# An antibody Fv against a bacterial KTSC domain protein

The target was a bacterial KTSC domain-containing protein, and the binder was an antibody Fv. All structures and binding effects described here were computed, not measured.

Target sequence: MPVQQIRGSSAIERVAYNPLSRELSVWFSGRRRYIYSDVPAEIYQSLCEAGSAGRFVNSAVRGRFDCRADPPRRRYPD

Starting design: VH: DVQLQESGPSLVKPSQTLSLTCSVTGDSITNGRSSWIRKFPGNRLEYMGFVNFEGKTEYNPSLKSRISITRDTSKNQYYLDLNSVTTEDTATYYCANRQLKYWGQGTLVTVSA VL: DIVLTQSPATLSVTPGNSVSLSCRASQSIEFFLHWYQQKSHESPRLLIKYAKTLASGIPSRFSGSGSGTDFTLSINSVETEDFGMYFCQQSYDYIRTFGGGTKLEIK

Residues are numbered sequentially along each chain, not by an antibody scheme. The starting design gathered around the target loop from G63 to D66, which heavy-chain R33 and Q99 and light-chain Y92 and R96 held through hydrogen bonds. Light-chain F31, F32 and Y50 covered a patch formed by target P40, I43 and F65, while heavy-chain F53 lay against target Y34, C67 and R68. Light-chain E30 and K49 formed salt bridges with target R64 and D38, respectively.

## 1. Heavy-chain Q99N + light-chain Y94T

Heavy-chain Q99 lay against target F65 and hydrogen-bonded to D66, and light-chain Y94 rested on target G63. The pair was predicted to be beneficial and became the running best. T94 kept the G63 contact, but N99 only grazed target R64 and D66. The heavy-chain R33 bond to G63 and the light-chain E30 salt bridge also disappeared, so the contacts do not explain the gain.

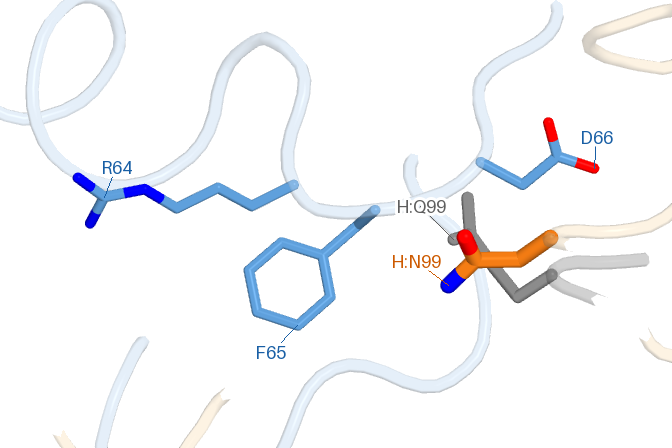
Heavy-chain Q99N near target R64, F65 and D66, with the old side chain gray, the new one orange and target residues blue. In every panel, a dashed line is a polar contact in that particular model; only those that persist from model to model count as bonds in the text.

## 2. Light-chain F32A

The ring of light-chain F32 lay against target R64 and F65. Alanine here was predicted to diminish binding greatly, and the variant could not be placed reliably on the target. Removing the ring probably left a hollow in the nonpolar heart of the interface.

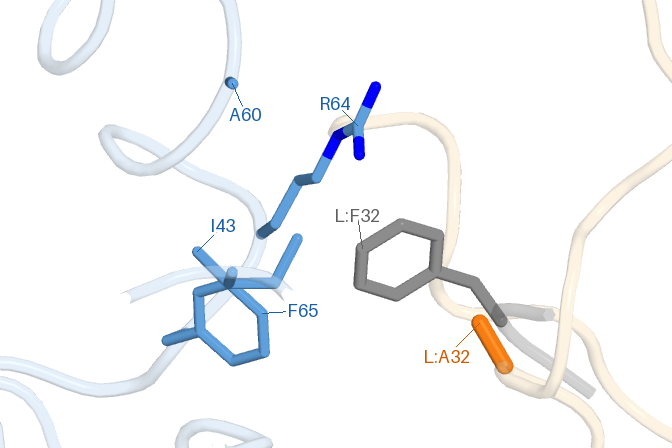
Light-chain F32A with target I43, A60, R64 and F65.

## 3. Heavy-chain N31Y + light-chain Y92R

Heavy-chain N31 brushed target D66 through R68, while light-chain Y92 leaned on target R64 and bonded to it through its own backbone. The combination was predicted to be deleterious. Y31 settled against R68, and R92 kept the backbone bond but brought a positive charge close to R64. That repulsion may have outweighed hydrogen bonds gained elsewhere.

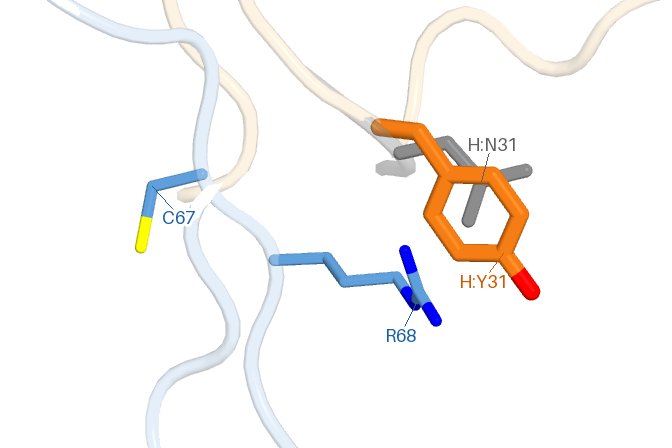
Heavy-chain N31Y with target C67 and R68.

## 4. Heavy-chain F53L + light-chain D93N

Heavy-chain F53 spanned target Y34, C67, R68 and A69, whereas light-chain D93 scarcely reached target G63. Predicted binding diminished. L53 retained only Y34, N93 had no lasting contact, and heavy-chain R33 lost its backbone bond to target D66. Leucine may cover these strands less well than a flat ring, though either substitution could have been responsible.

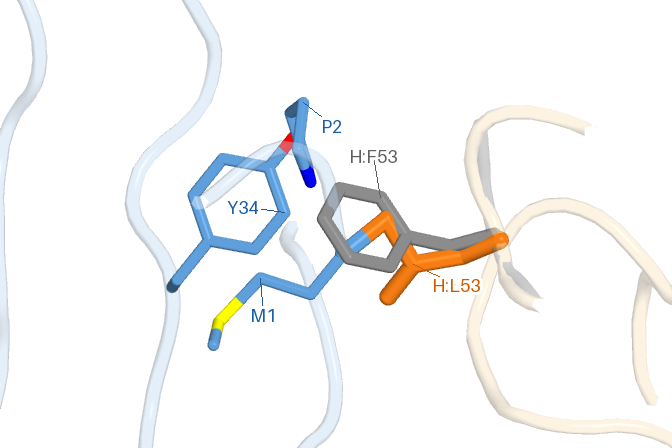
Heavy-chain F53L with target M1, P2 and Y34, the old binder overlaid on the new pose.

## 5. Heavy-chain F53V + light-chain F32H

Both positions held phenylalanines: heavy-chain F53 on the target strands around Y34 and C67, and light-chain F32 on target R64 and F65. This step was predicted to be strongly deleterious, and no dependable pose emerged. Valine is smaller and histidine more polar, so both nonpolar contacts may have suffered.

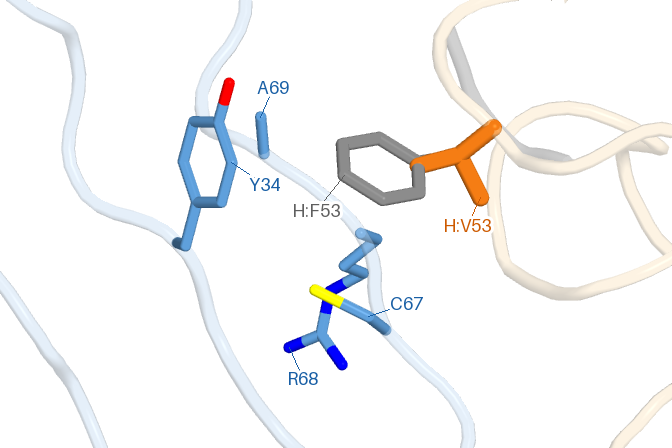
Heavy-chain F53V with target Y34, C67, R68 and A69, the variant overlaid on the earlier pose.

## 6. Heavy-chain F53K + light-chain T94K

Lysines replaced heavy-chain F53, which covered target Y34 and C67 through A69, and light-chain T94, which touched target G63. They were predicted to diminish binding sharply, leaving the pose uncertain. One plausible cause was the exchange of a ring for a positive charge near target R68.

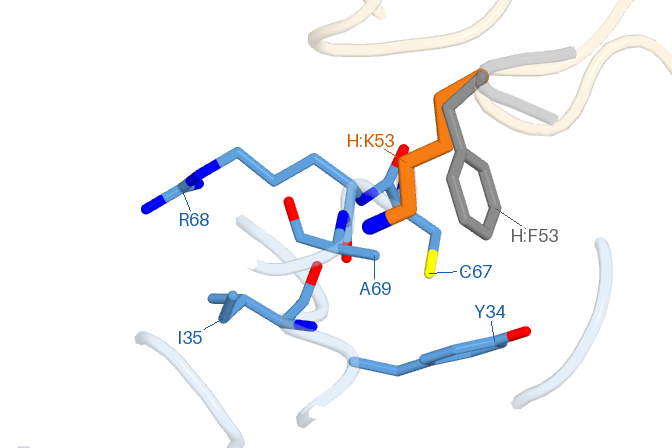
Heavy-chain F53K with target Y34, I35, C67, R68 and A69, the variant overlaid on the earlier pose.

## 7. Heavy-chain R98I + light-chain Y92L

Heavy-chain R98 made only glancing contact with target D66, and light-chain Y92 lay along target R64. The predicted effect was severely deleterious, with no trustworthy model of the complex. As in step 3, an aromatic ring beside arginine was lost, although removing the charge near D66 could also have mattered.

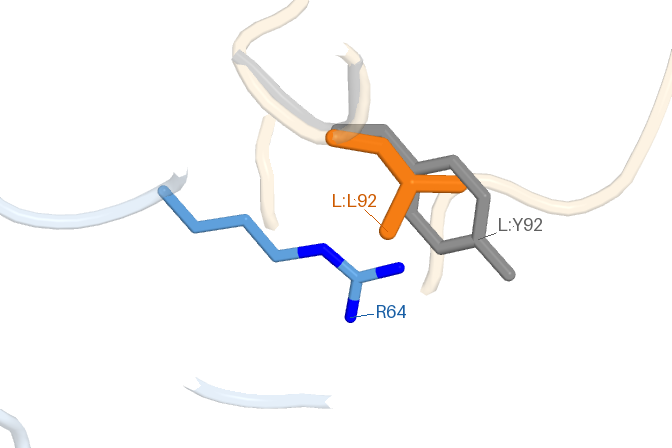
Light-chain Y92L with target R64, the variant overlaid on the earlier pose.

## 8. Heavy-chain E54D + light-chain Y50F

Heavy-chain E54 touched and hydrogen-bonded to target Y34. Light-chain Y50 rested on target F65 and bonded to the backbone of D38. These substitutions were predicted to boost binding and were carried forward. D54 made no steady contact, while F50 covered both target P40 and F65, and heavy-chain R33 and N99 regained bonds to the target loop. Without its hydroxyl, the ring may have fitted the nonpolar patch better, but its contribution was not isolated.

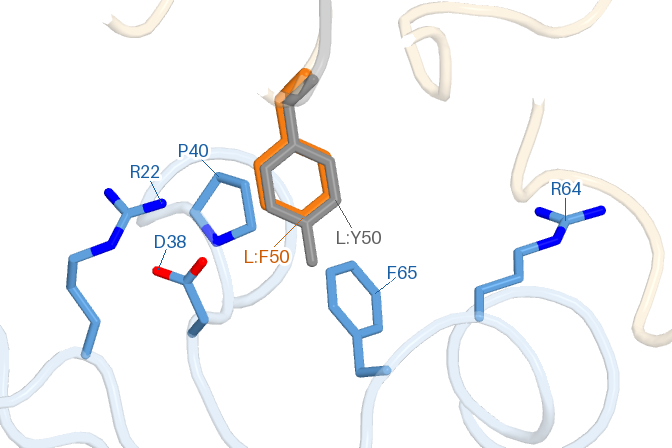
Light-chain Y50F with target R22, D38, P40, R64 and F65.

## 9. Heavy-chain G32H

Heavy-chain G32 sat at the fringe of target D66 and C67. Histidine was predicted to be deleterious. It formed a hydrogen bond to D66, but heavy-chain N99 lost its backbone bond to the same residue. A side chain here may have crowded the close approach that glycine allowed.

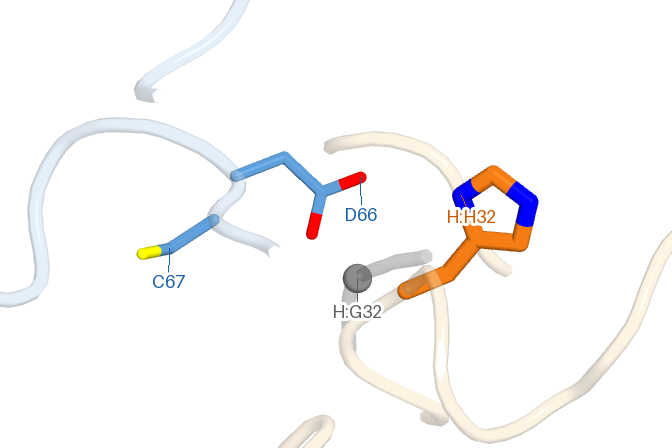
Heavy-chain G32H with target D66 and C67.

## 10. Light-chain A55V + T94K

Light-chain A55 had no regular target partner, and light-chain T94 rested on target G63. The pair was predicted to be neutral, so the running best stood. V55 stayed out of contact, and K94 still touched G63. This tolerance points toward heavy-chain F53K as the problem in step 6, although the background had since changed.

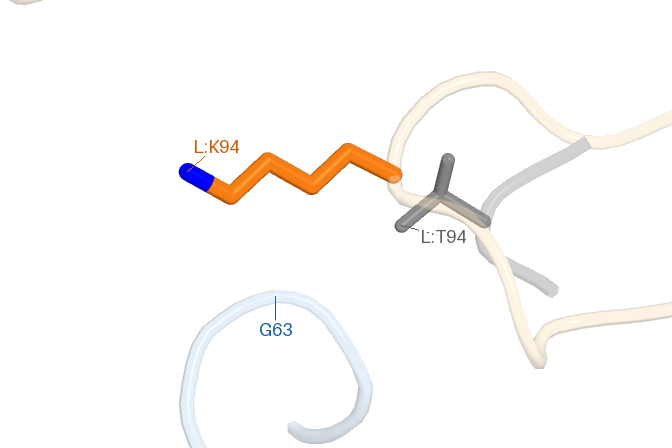
Light-chain T94K with target G63.

## 11. Light-chain D93N + T94N

Both light-chain residues faced target G63, D93 only marginally. The two asparagines were predicted to diminish binding. N93 lost contact, N94 merely skimmed G63, and heavy-chain R33 lost its bond there, though heavy-chain N99 gained one to target R64. A looser hold on G63 may explain the result, and D93N had also been part of step 4.

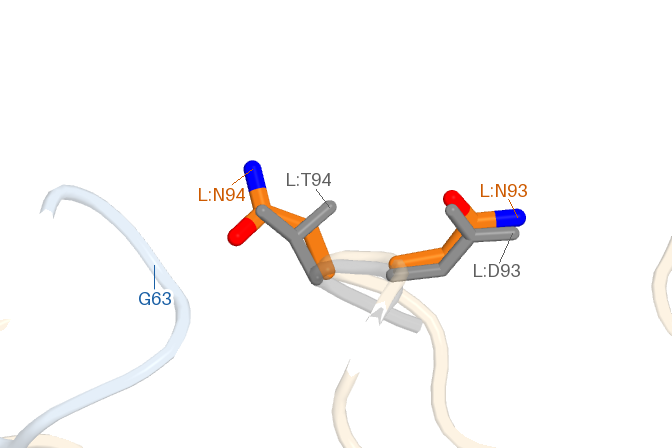
Light-chain T94N and D93N with target G63.

## 12. Heavy-chain R98N + light-chain F31L

Heavy-chain R98 grazed target D66, while light-chain F31 covered target P40 and I43. The outcome was predicted to be deleterious. N98 gained a backbone bond to D66, but L31 only brushed target P40, E42 and I43. Thinner coverage at the start of this helix was a likely cost, as was perhaps the lost arginine charge.

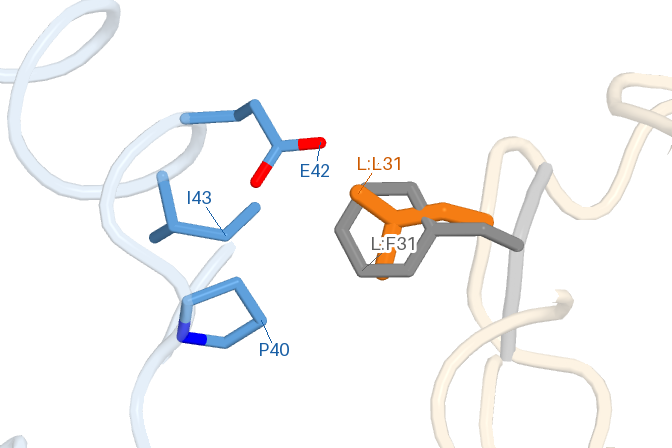
Light-chain F31L with target P40, E42 and I43.

## 13. Heavy-chain N31S + light-chain F50Y

Heavy-chain N31 now lay against target R68, and light-chain F50 against target P40 and F65. This pair was predicted to diminish binding. S31 hardly reached R68, while Y50 kept both contacts and restored the bond to the target D38 backbone. Together with step 8, this suggests that the hydroxyl offered little, though the serine may have caused the loss.

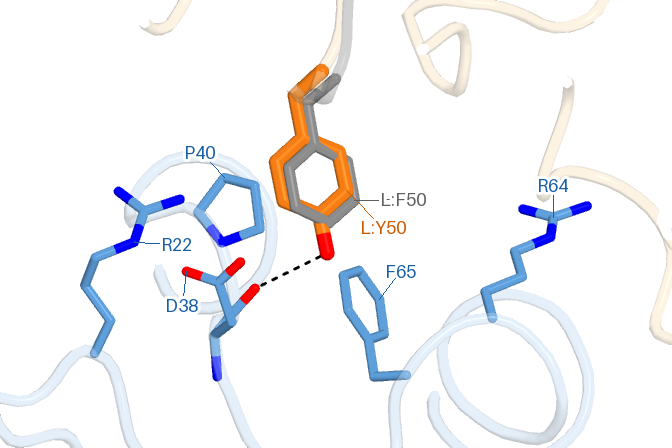
Light-chain F50Y with target R22, D38, P40, R64 and F65.

## 14. Heavy-chain R33L

Heavy-chain R33 hydrogen-bonded to the backbone of target G63 and, through its own backbone, to D66. Leucine was predicted to be beneficial and entered the running best. L33 nestled against G63 and kept the D66 bond. Elsewhere in the heavy chain, G32 made a backbone-to-backbone bond with target C67, T30 reached target Y76, and D54 formed a salt bridge with target R62. A compact, uncharged side chain probably allowed a closer fit to this arginine-bearing loop.

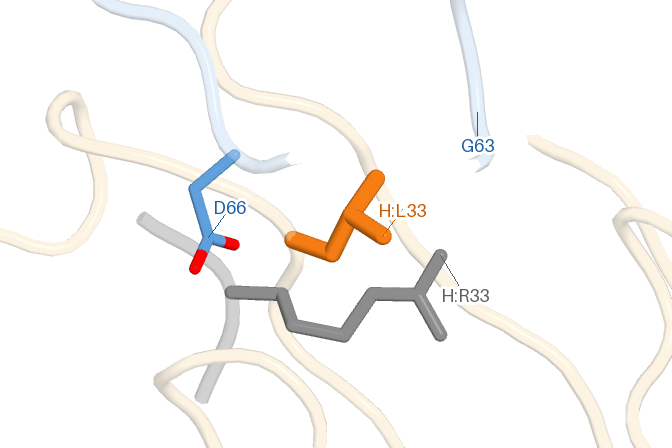
Heavy-chain R33L with target G63 and D66.

## 15. Heavy-chain F50T

Heavy-chain F50 made only faint contact with target G63. Threonine was predicted to be neutral and was not kept. T50 had no steady partner, heavy-chain L33 gained contact with target F65, and light-chain Y92 stopped leaning on target R64. This peripheral ring apparently contributed little.

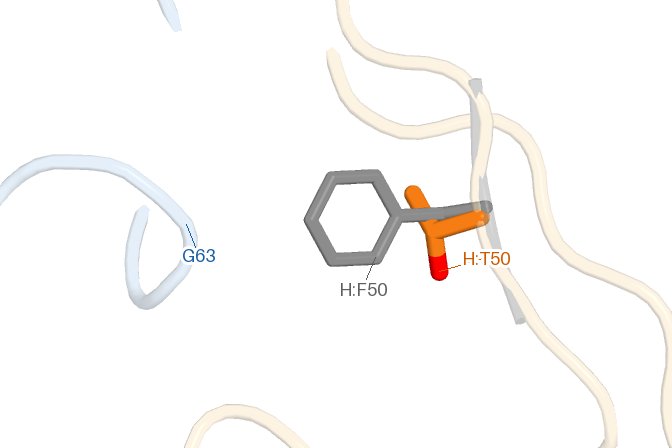
Heavy-chain F50T with target G63.

## 16. Light-chain F50Q + R96S

Light-chain F50 covered target P40 and F65, and light-chain R96 hydrogen-bonded to the backbone of target G63 and R64. Replacing both was predicted to be strongly deleterious, and the complex could not be modelled with confidence. Glutamine probably suited the nonpolar patch poorly, and serine was probably too short to reach the loop, but their effects could not be separated.

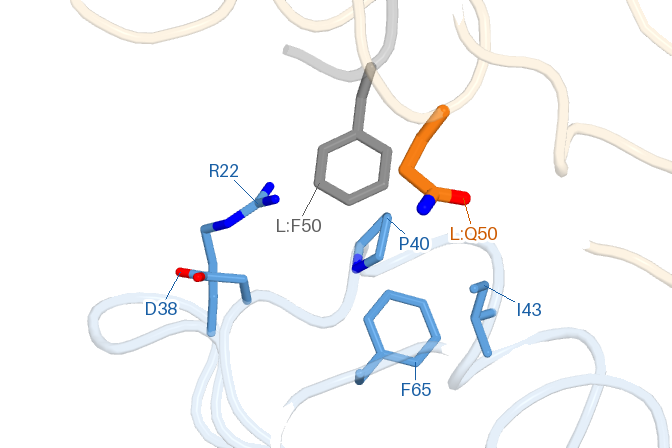
Light-chain F50Q with target R22, D38, P40, I43 and F65.

## 17. Light-chain K49R + S91Q

Light-chain K49 formed a salt bridge with target D38, and light-chain S91 just reached target R64. The pair was predicted to be neutral and was not adopted. R49 kept the bridge but approached the like-charged target R22, while Q91 hydrogen-bonded to R64. Light-chain F31 and F50 lost contact with target I43 and F65, respectively, so gains and losses may have cancelled.

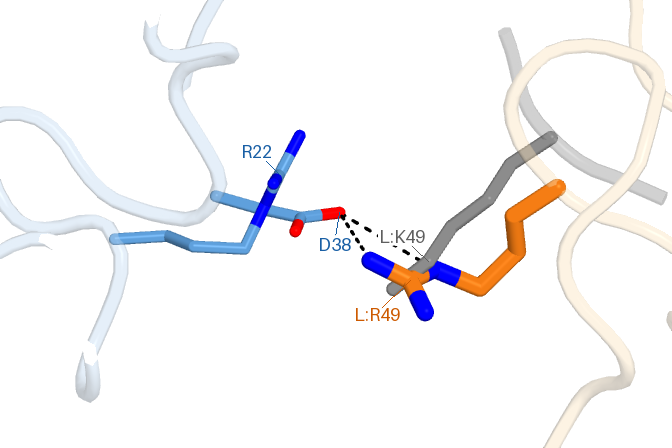
Light-chain K49R with target R22 and D38.

## The final design

The overall best came from step 14 and carried heavy-chain R33L + E54D + Q99N and light-chain Y50F + Y94T. It was predicted to bind far better than the starting design, with a confidently modelled interface that also reached the target's tail, Y76 to D78.

Final design: VH: DVQLQESGPSLVKPSQTLSLTCSVTGDSITNGLSSWIRKFPGNRLEYMGFVNFDGKTEYNPSLKSRISITRDTSKNQYYLDLNSVTTEDTATYYCANRNLKYWGQGTLVTVSA VL: DIVLTQSPATLSVTPGNSVSLSCRASQSIEFFLHWYQQKSHESPRLLIKFAKTLASGIPSRFSGSGSGTDFTLSINSVETEDFGMYFCQQSYDTIRTFGGGTKLEIK

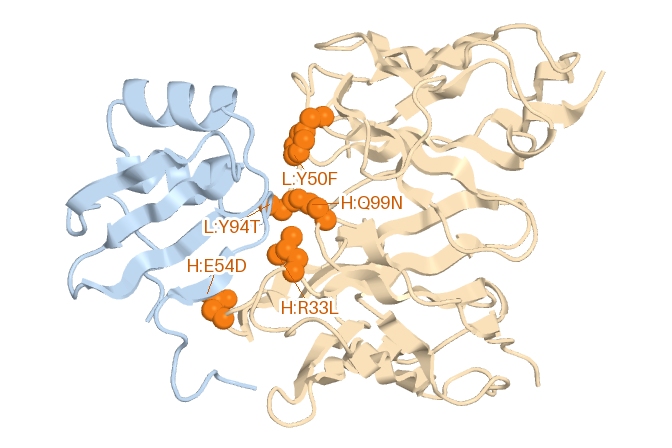
The final complex, with the target pale blue, the binder pale orange and side chains that differ from the start as orange spheres.

## What this target wants

The predictions favor aromatic cover for target P40, I43, R64 and F65, supplied by light-chain F31, F32, F50 and Y92, and for target Y34 and C67, supplied by heavy-chain F53. Only light-chain F32 was tested alone, but every variant that put a non-aromatic residue at one of these positions fared worse.

Along target G63 to C67, the models favor a close fit with backbone hydrogen bonds, using heavy-chain G32, L33 and N99 and the long side chain of light-chain R96. Complementary charges flanked this core, with heavy-chain D54 facing target R62 and light-chain K49 facing target D38. Heavy-chain position 50 and light-chain positions 55 and 94 tolerated some change.

The predictions argue against shrinking the central rings, adding bulk at heavy-chain position 32, or placing positive side chains at heavy-chain positions 33 and 53 or light-chain position 92. An extra hydrogen bond was, by itself, no guarantee of better predicted binding.